The binder covers a helical face of its target, where a greasy strip of leucine, isoleucine, phenylalanine and methionine side chains runs beside a cluster of acidic ones. The target is a rubrerythrin from an unclassified Paenibacillus, possibly one domain of the full protein. The binder is a minibinder of 74 residues. Every structure and every binding outcome below is a computer prediction, not a laboratory measurement.

Target sequence: MYQAPSYWRSLYYMRVDFVPIWSTGFAKAVQLIKEAVQGERNDELFYNELINLAPSQEQAAIIESIRNDERAHNKMFREMYRALTGQEVTGVSS
Starting binder sequence: SRSRRRRRREIFYYALQFAFSRGDLEAARLFLSSLFRSIDDPEEAEEVVREALEETDPSPSVREFVERFLARRA

In the starting model, two binder helices make the contacts. On helix 1, binder R4 and R7 form salt bridges with target D43 and E35. Binder I11 sits against target L32, I33 and F77, and F12 against M76 and M80. Further along, Y14 reaches G25, K28 and A29, while F18 meets F26 and L84. On helix 2, binder F31 nestles among target M80, A83 and L84, and S34 and S38 both touch M76. This design is the first template. Each variant below is compared with the template of the moment, and replaces it only if it ranks higher.

What happens when the small, polar S21 near the end of binder helix 1 becomes a long, flexible methionine, S21M?

Result: the variant ranks level with the template, which stays as it is. Serine has no steady contact with the target here, and neither does methionine. The likely reason for the flat outcome is that this position lies outside the working interface, so its side chain has little to gain or lose.

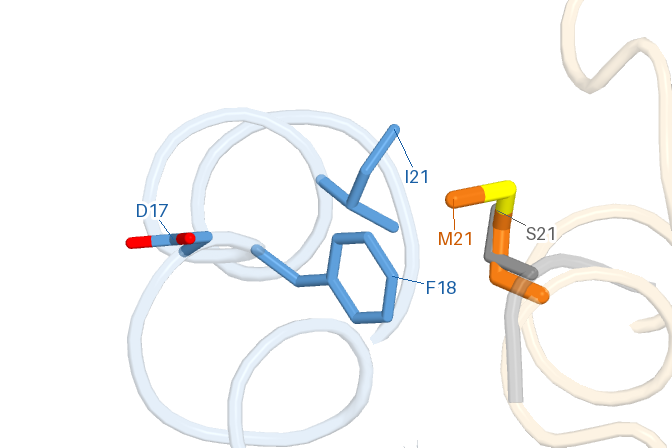
S21M on the binder, with target residues D17, F18 and I21. Dashes in these pictures mark polar contacts in a single prediction; some don't hold up in repeat predictions, and the text doesn't count them.

Suppose two binder positions change together, R4E on helix 1 and F31A on helix 2. Does the complex tolerate a reversed charge and a trimmed aromatic ring?

Result: the variant ranks lower, and the template is kept. Binder R4 had a salt bridge with target D43 and a hydrogen bond to the backbone of G39, while F31 filled a pocket lined by M80, A83 and L84. The model of the variant gives no dependable placement, so its new contacts can't be read. Glutamate would probably be repelled by the acidic D43, and alanine is small for a greasy site, but the pair can't be separated.

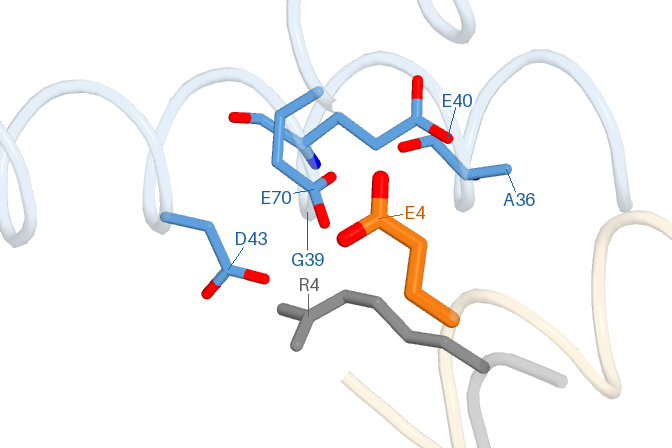
R4E from the double variant, laid onto the earlier design's pose, with target residues A36, G39, E40, D43 and E70.

Back at binder position 21, what does the smallest trim do, S21A?

Result: no real change in rank, so the template stands. Alanine, like serine, has no steady contact with the target. Binder L30 picks up a contact with target E79, but that brings no visible benefit. With both a larger and a smaller side chain ranking level here, the position looks indifferent to size.

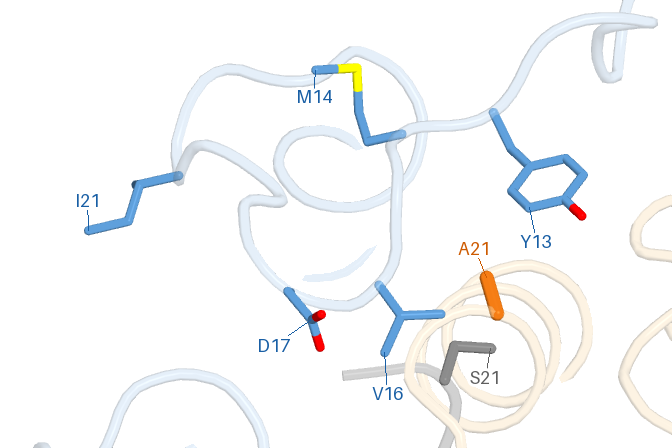
S21A on the binder, with target residues Y13, M14, V16, D17 and I21.

How much can a single hydroxyl group matter? F12Y adds one to the aromatic ring in the middle of binder helix 1.

Result: this mutation is predicted to destabilize the complex strongly, and it is not carried forward. The phenylalanine rested against target M76 and M80. With tyrosine, the model no longer commits to one arrangement, so there are no new contacts to trust. A plausible reason is that the polar hydroxyl is poorly suited to a spot surrounded by methionine side chains.

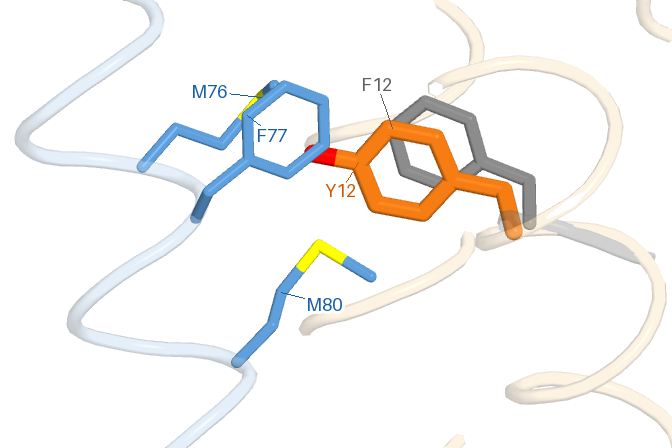
F12Y on the binder, laid onto the earlier design's pose, with target residues M76, F77 and M80.

Could histidine, a smaller and more polar ring, stand in for phenylalanine at two places at once? The variant is F12H/F31H, one mutation on each binder helix.

Result: it ranks far lower, and the template is unchanged. In the template, F12 covers target M76 and M80, and F31 covers M80, A83 and L84, so the two rings share one greasy surface. The variant's placement is too uncertain to show what replaces them. Histidine's polarity probably costs contact with that surface, though the data can't say which position suffers more.

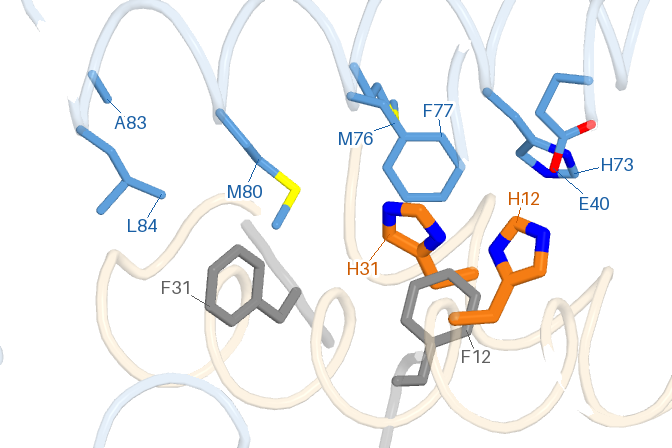
F12H/F31H on the binder, with target residues E40, H73, M76, F77, M80, A83 and L84.

Binder helix 1 begins with a run of arginines. What if one of them gives up its charge for a greasy side chain, R7L?

Result: predicted affinity is much lower, and the mutation is dropped. R7 was doing two jobs, lying along target L32 and A36 while holding a salt bridge with E35. Leucine could in principle keep the first but not the second. The lost charge pairing is the likely cause, although the variant's own pose is not reliable enough to confirm it.

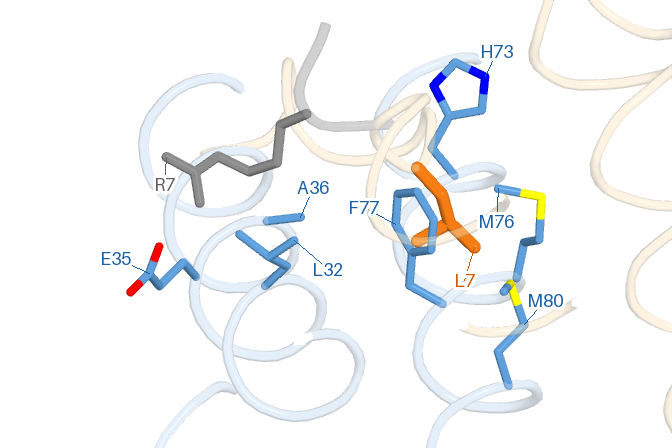
R7L on the binder, laid onto the earlier design's pose, with target residues L32, E35, A36, H73, M76, F77 and M80.

The added hydroxyl can also be tried on binder helix 2, with F31Y. Is this ring's surroundings any more forgiving?

Result: F31Y is computed to be highly unfavorable, and the template remains. The original ring sits among target M80, A83 and L84, all of them apolar. The new model offers no trustworthy view of the tyrosine. As an inference, a polar group is out of place in such a setting.

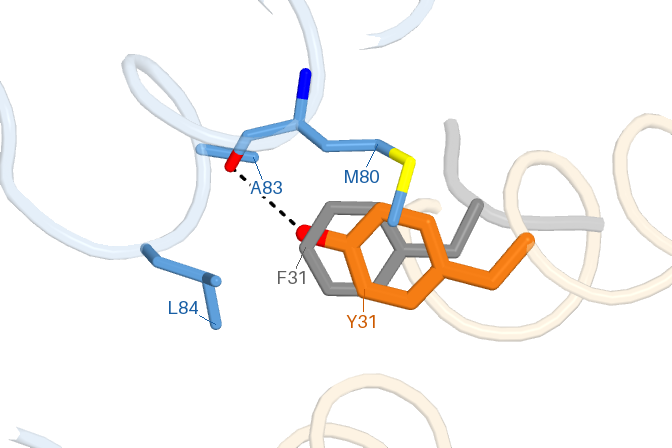
F31Y on the binder, with target residues M80, A83 and L84.

If polarity were the only concern at binder position 12, a smaller apolar side chain might do. What does F12V give?

Result: the variant ranks lower, a plain loss but not among the largest, and F12 is retained. Valine still touches target M80 but no longer reaches M76. Binder R8 gains a contact with H73, which does not make up the difference. Valine's smaller size probably leaves part of the greasy surface uncovered.

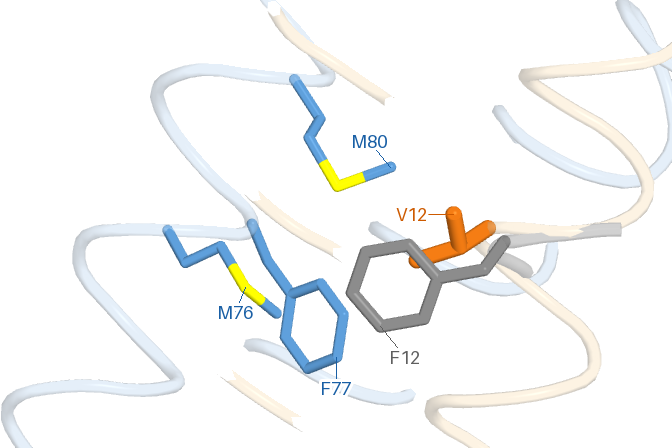
F12V on the binder, with target residues M76, F77 and M80.

Now go the other way, to a bigger ring, and change a neighbor as well: F12W/Y14N on binder helix 1. Is the larger aromatic an advantage?

Result: the pair is predicted to destabilize the complex badly, and neither mutation is kept. F12 had covered target M76 and M80, and Y14 had lain against G25, K28 and A29. No settled pose emerges for the variant. Tryptophan may be too bulky, and asparagine is a small, polar replacement for a large ring, but nothing here tells the two effects apart.

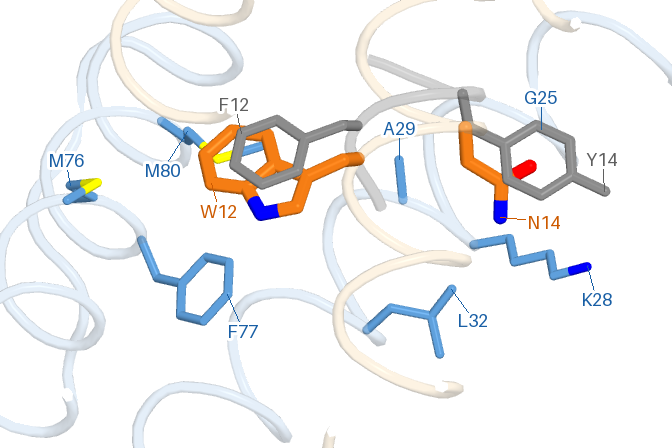
F12W/Y14N on the binder, with target residues G25, K28, A29, L32, M76, F77 and M80.

What of a gentler pair, R4K/S34N? The first keeps the positive charge on helix 1, and the second swaps one polar side chain for a slightly larger one on helix 2.

Result: the variant ranks higher and becomes the new template, so both mutations are carried forward. Binder K4 now forms salt bridges with target E40 and E70 as well as D43, though the hydrogen bond to the backbone of G39 is gone. N34 stays against M76, as S34 did, and R8 gains a contact with H73. The wider charge pairing is a reasonable explanation, but the two mutations were never tested apart.

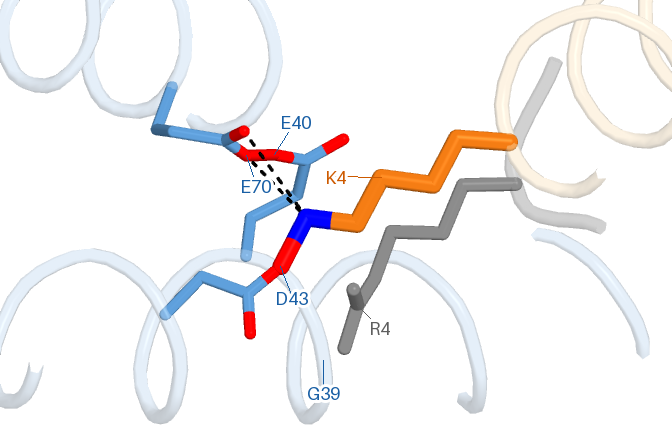
R4K from the double variant, with target residues G39, E40, D43 and E70.

Binder I11 lies in the middle of helix 1. Can it be exchanged for a large, partly polar ring, I11Y?

Result: it ranks far lower, and I11 stays in the template. The isoleucine had been in contact with target L32, I33 and F77. The tyrosine model is too unsure to supply contacts in their place. Tyrosine's greater bulk is the probable problem in a space that isoleucine had filled.

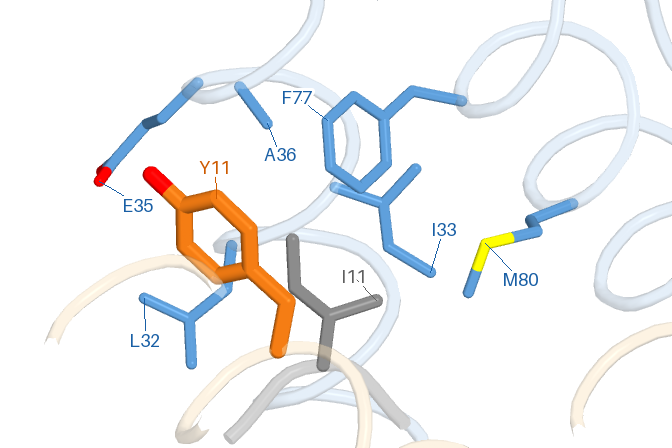
I11Y on the binder, with target residues L32, I33, E35, A36, F77 and M80.

And if the same residue becomes smaller and more polar, I11T?

Result: I11T is predicted to stabilize the complex, and it joins the template. Threonine keeps the contacts with target L32 and I33 but gives up F77. The pose shifts, and others take over: binder F12 now meets F77, while R8 gains a salt bridge with E40 and a hydrogen bond to H73. Y14 loses G25. The gain probably comes from this rearrangement, with threonine's smaller size making room for it.

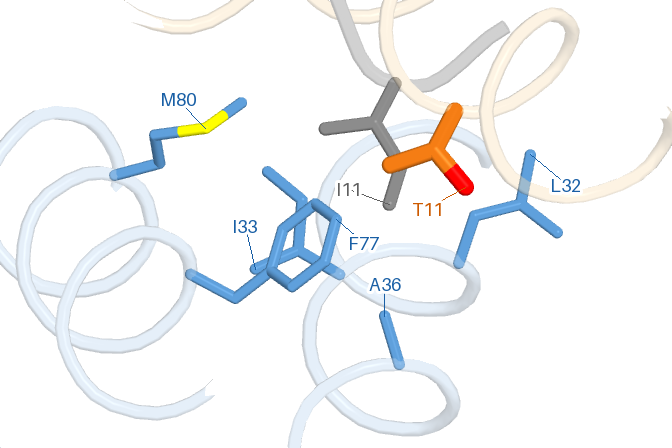
I11T on the binder, with target residues L32, I33, A36, F77 and M80.

With threonine in place, would restoring a greasy side chain at binder position 11 add to the gain? The mutation is T11L.

Result: predicted affinity is lower, so T11 is kept. Leucine holds on to target L32 and I33 and even recovers F77, while binder L30 gains M80. The pose shifts again, and Y14 loses its contact with L32. More apolar contact at position 11 does not mean a better rank; leucine's extra bulk may disturb the arrangement that threonine allows.

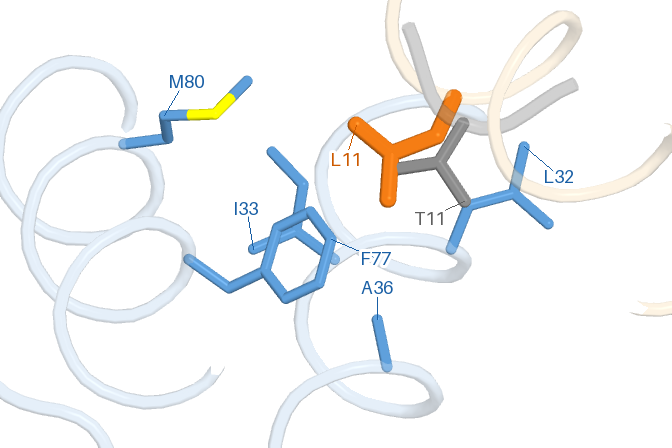
T11L on the binder, with target residues L32, I33, A36, F77 and M80.

Next to it sits binder E10, a charged residue. What does an uncharged, flexible side chain do there, E10M?

Result: the variant ranks far lower and is rejected. E10 had rested against target L32, and methionine makes only a faint contact with it. Y14 also loses A29. On the other side of the ledger, L30 gains M80 and N34 gains a hydrogen bond to the backbone of M76. These modest changes do not explain so large a drop.

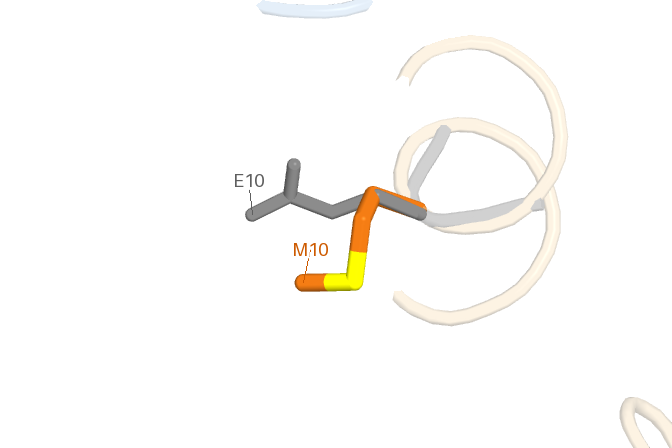
E10M on the binder, with the old binder laid onto the new pose; no target residue is close enough to be drawn.

How much does the charge on binder R8 contribute? R8M removes it while keeping a long side chain.

Result: R8M is computed to be unfavorable, and the arginine stays. R8 had a salt bridge with target E40 and both a hydrogen bond and side-chain contact with H73. Methionine lies against F77 instead, in a shifted pose. Trading charge pairing for greasy contact seems a poor bargain beside so acidic a patch.

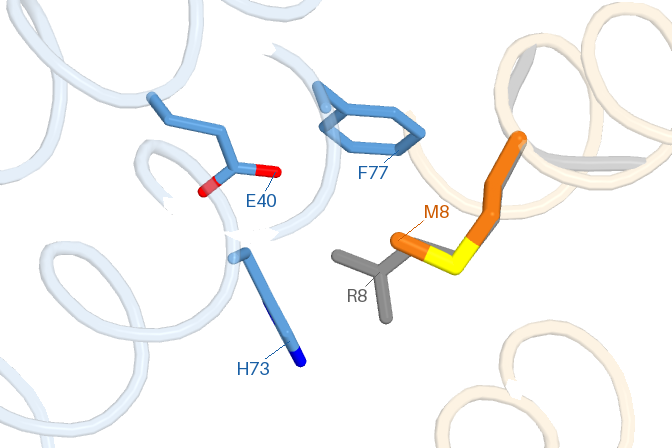
R8M on the binder, with the old binder laid onto the new pose and target residues E40, H73 and F77.

On binder helix 2, S38 is small and polar. What follows from giving it a branched, greasy side chain, S38I?

Result: the variant ranks higher, and S38I enters the template. Serine touched only target M76, whereas isoleucine reaches H73, M76 and F77. The pose shifts: R8 gains a salt bridge with E70 but loses its side-chain contact with H73, L30 gains M80, N34 gains a hydrogen bond to the backbone of M76, and F12 lets go of M76. The larger apolar surface of isoleucine is the likely source of the improvement.

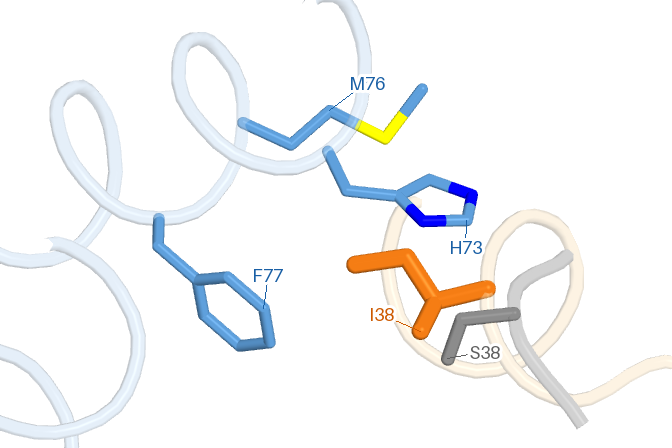
S38I on the binder, with target residues H73, M76 and F77.

Two more positions can be changed together, one on each binder helix: K4M/L30Q. One mutation removes a charge, and the other makes a greasy side chain polar. Does the interface hold?

Result: it ranks far lower, and the template is unchanged. K4 had salt bridges with target E40, D43 and E70; methionine has only a weak contact with D43. L30 had lain against E79 and M80, and glutamine grazes those two and A83. The hydrogen bond from N34 to the backbone of M76 also disappears. Losing the positive charge probably hurts, but the share due to each mutation is unknown.

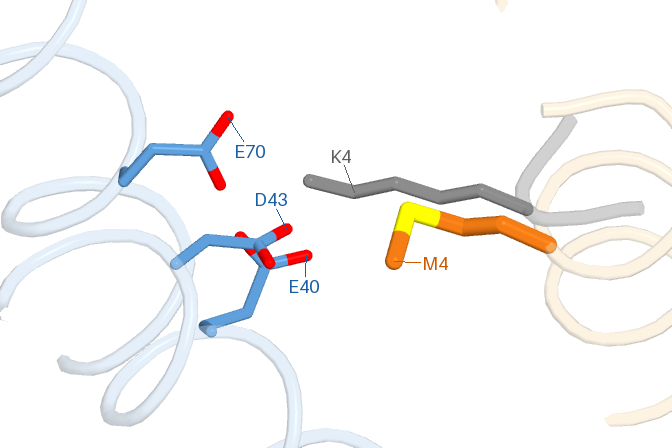
K4M from the double variant, with target residues E40, D43 and E70.

Must binder position 31 be aromatic, or is it enough to be greasy? F31I puts the question directly.

Result: the variant ranks about even with the template, which is retained. Phenylalanine meets target M80 and L84; isoleucine keeps M80 and loses L84. An apolar side chain of fair size seems to be sufficient here, ring or no ring.

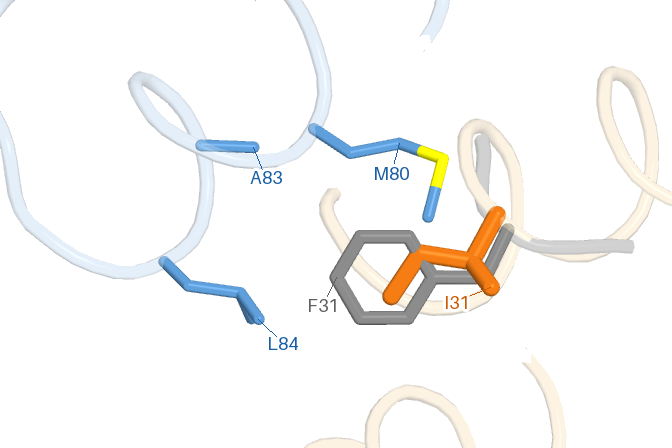
F31I on the binder, with target residues M80, A83 and L84.

Finally for binder position 12, what if the greasy ring gives way to a negative charge, F12E?

Result: F12E is predicted to destabilize the complex severely, and F12 remains. The ring had been in contact with target F77 and M80. The variant has no pose firm enough to interpret. A charged side chain is most likely a bad match for these apolar neighbors.

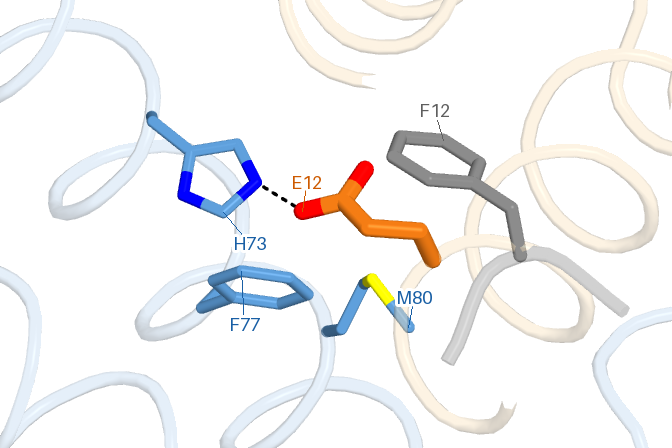
F12E on the binder, with target residues H73, F77 and M80.

The overall best is therefore the template carrying R4K/S34N/I11T/S38I. It ranks far higher than the starting design, and its modeled interface is a confident one, though whether it binds in reality is unknown.

Final binder sequence: SRSKRRRRRETFYYALQFAFSRGDLEAARLFLSNLFRIIDDPEEAEEVVREALEETDPSPSVREFVERFLARRA

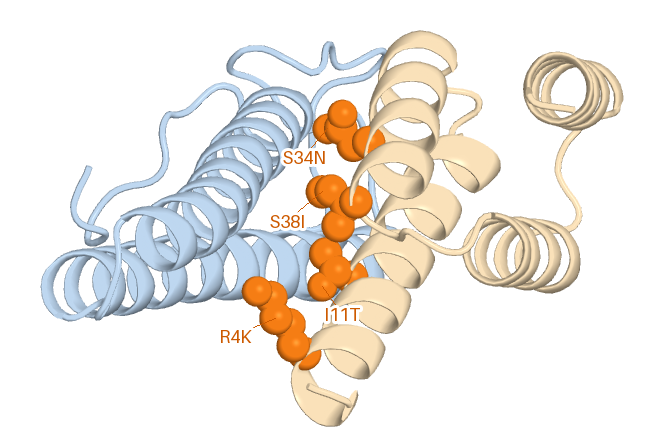
The whole final complex, with the target in pale blue, the binder in pale orange and the side chains that differ from the start as orange spheres.

What does this target want from a binder? The predictions favor matching its two kinds of surface. Facing the acidic group of target E35, E40, D43 and E70, they favor positive charge at binder positions 4, 7 and 8. Removing it from R7 or R8 alone ranks lower; at position 4 the losing changes always came with a second mutation, so the case there is softer.

Against target M76, F77 and M80, binder position 12 calls for phenylalanine. Valine ranks lower, as do tyrosine and glutamate, and histidine and tryptophan fail in company with other mutations. Position 31, beside M80 and L84, accepts phenylalanine or isoleucine but not tyrosine. Position 38 benefits from isoleucine, which spreads over H73, M76 and F77.

Greasier is not always better. At binder position 11, close to target L32 and I33, threonine outranks both isoleucine and leucine, and tyrosine does badly. Glutamate at position 10 is worth keeping, for reasons the contacts leave unclear. N34 came in alongside K4, so its own value is unproven, and position 21 appears free to vary. The things to avoid are polar or charged replacements at 12, a tyrosine at 31, and the loss of positive charge beside the acidic patch.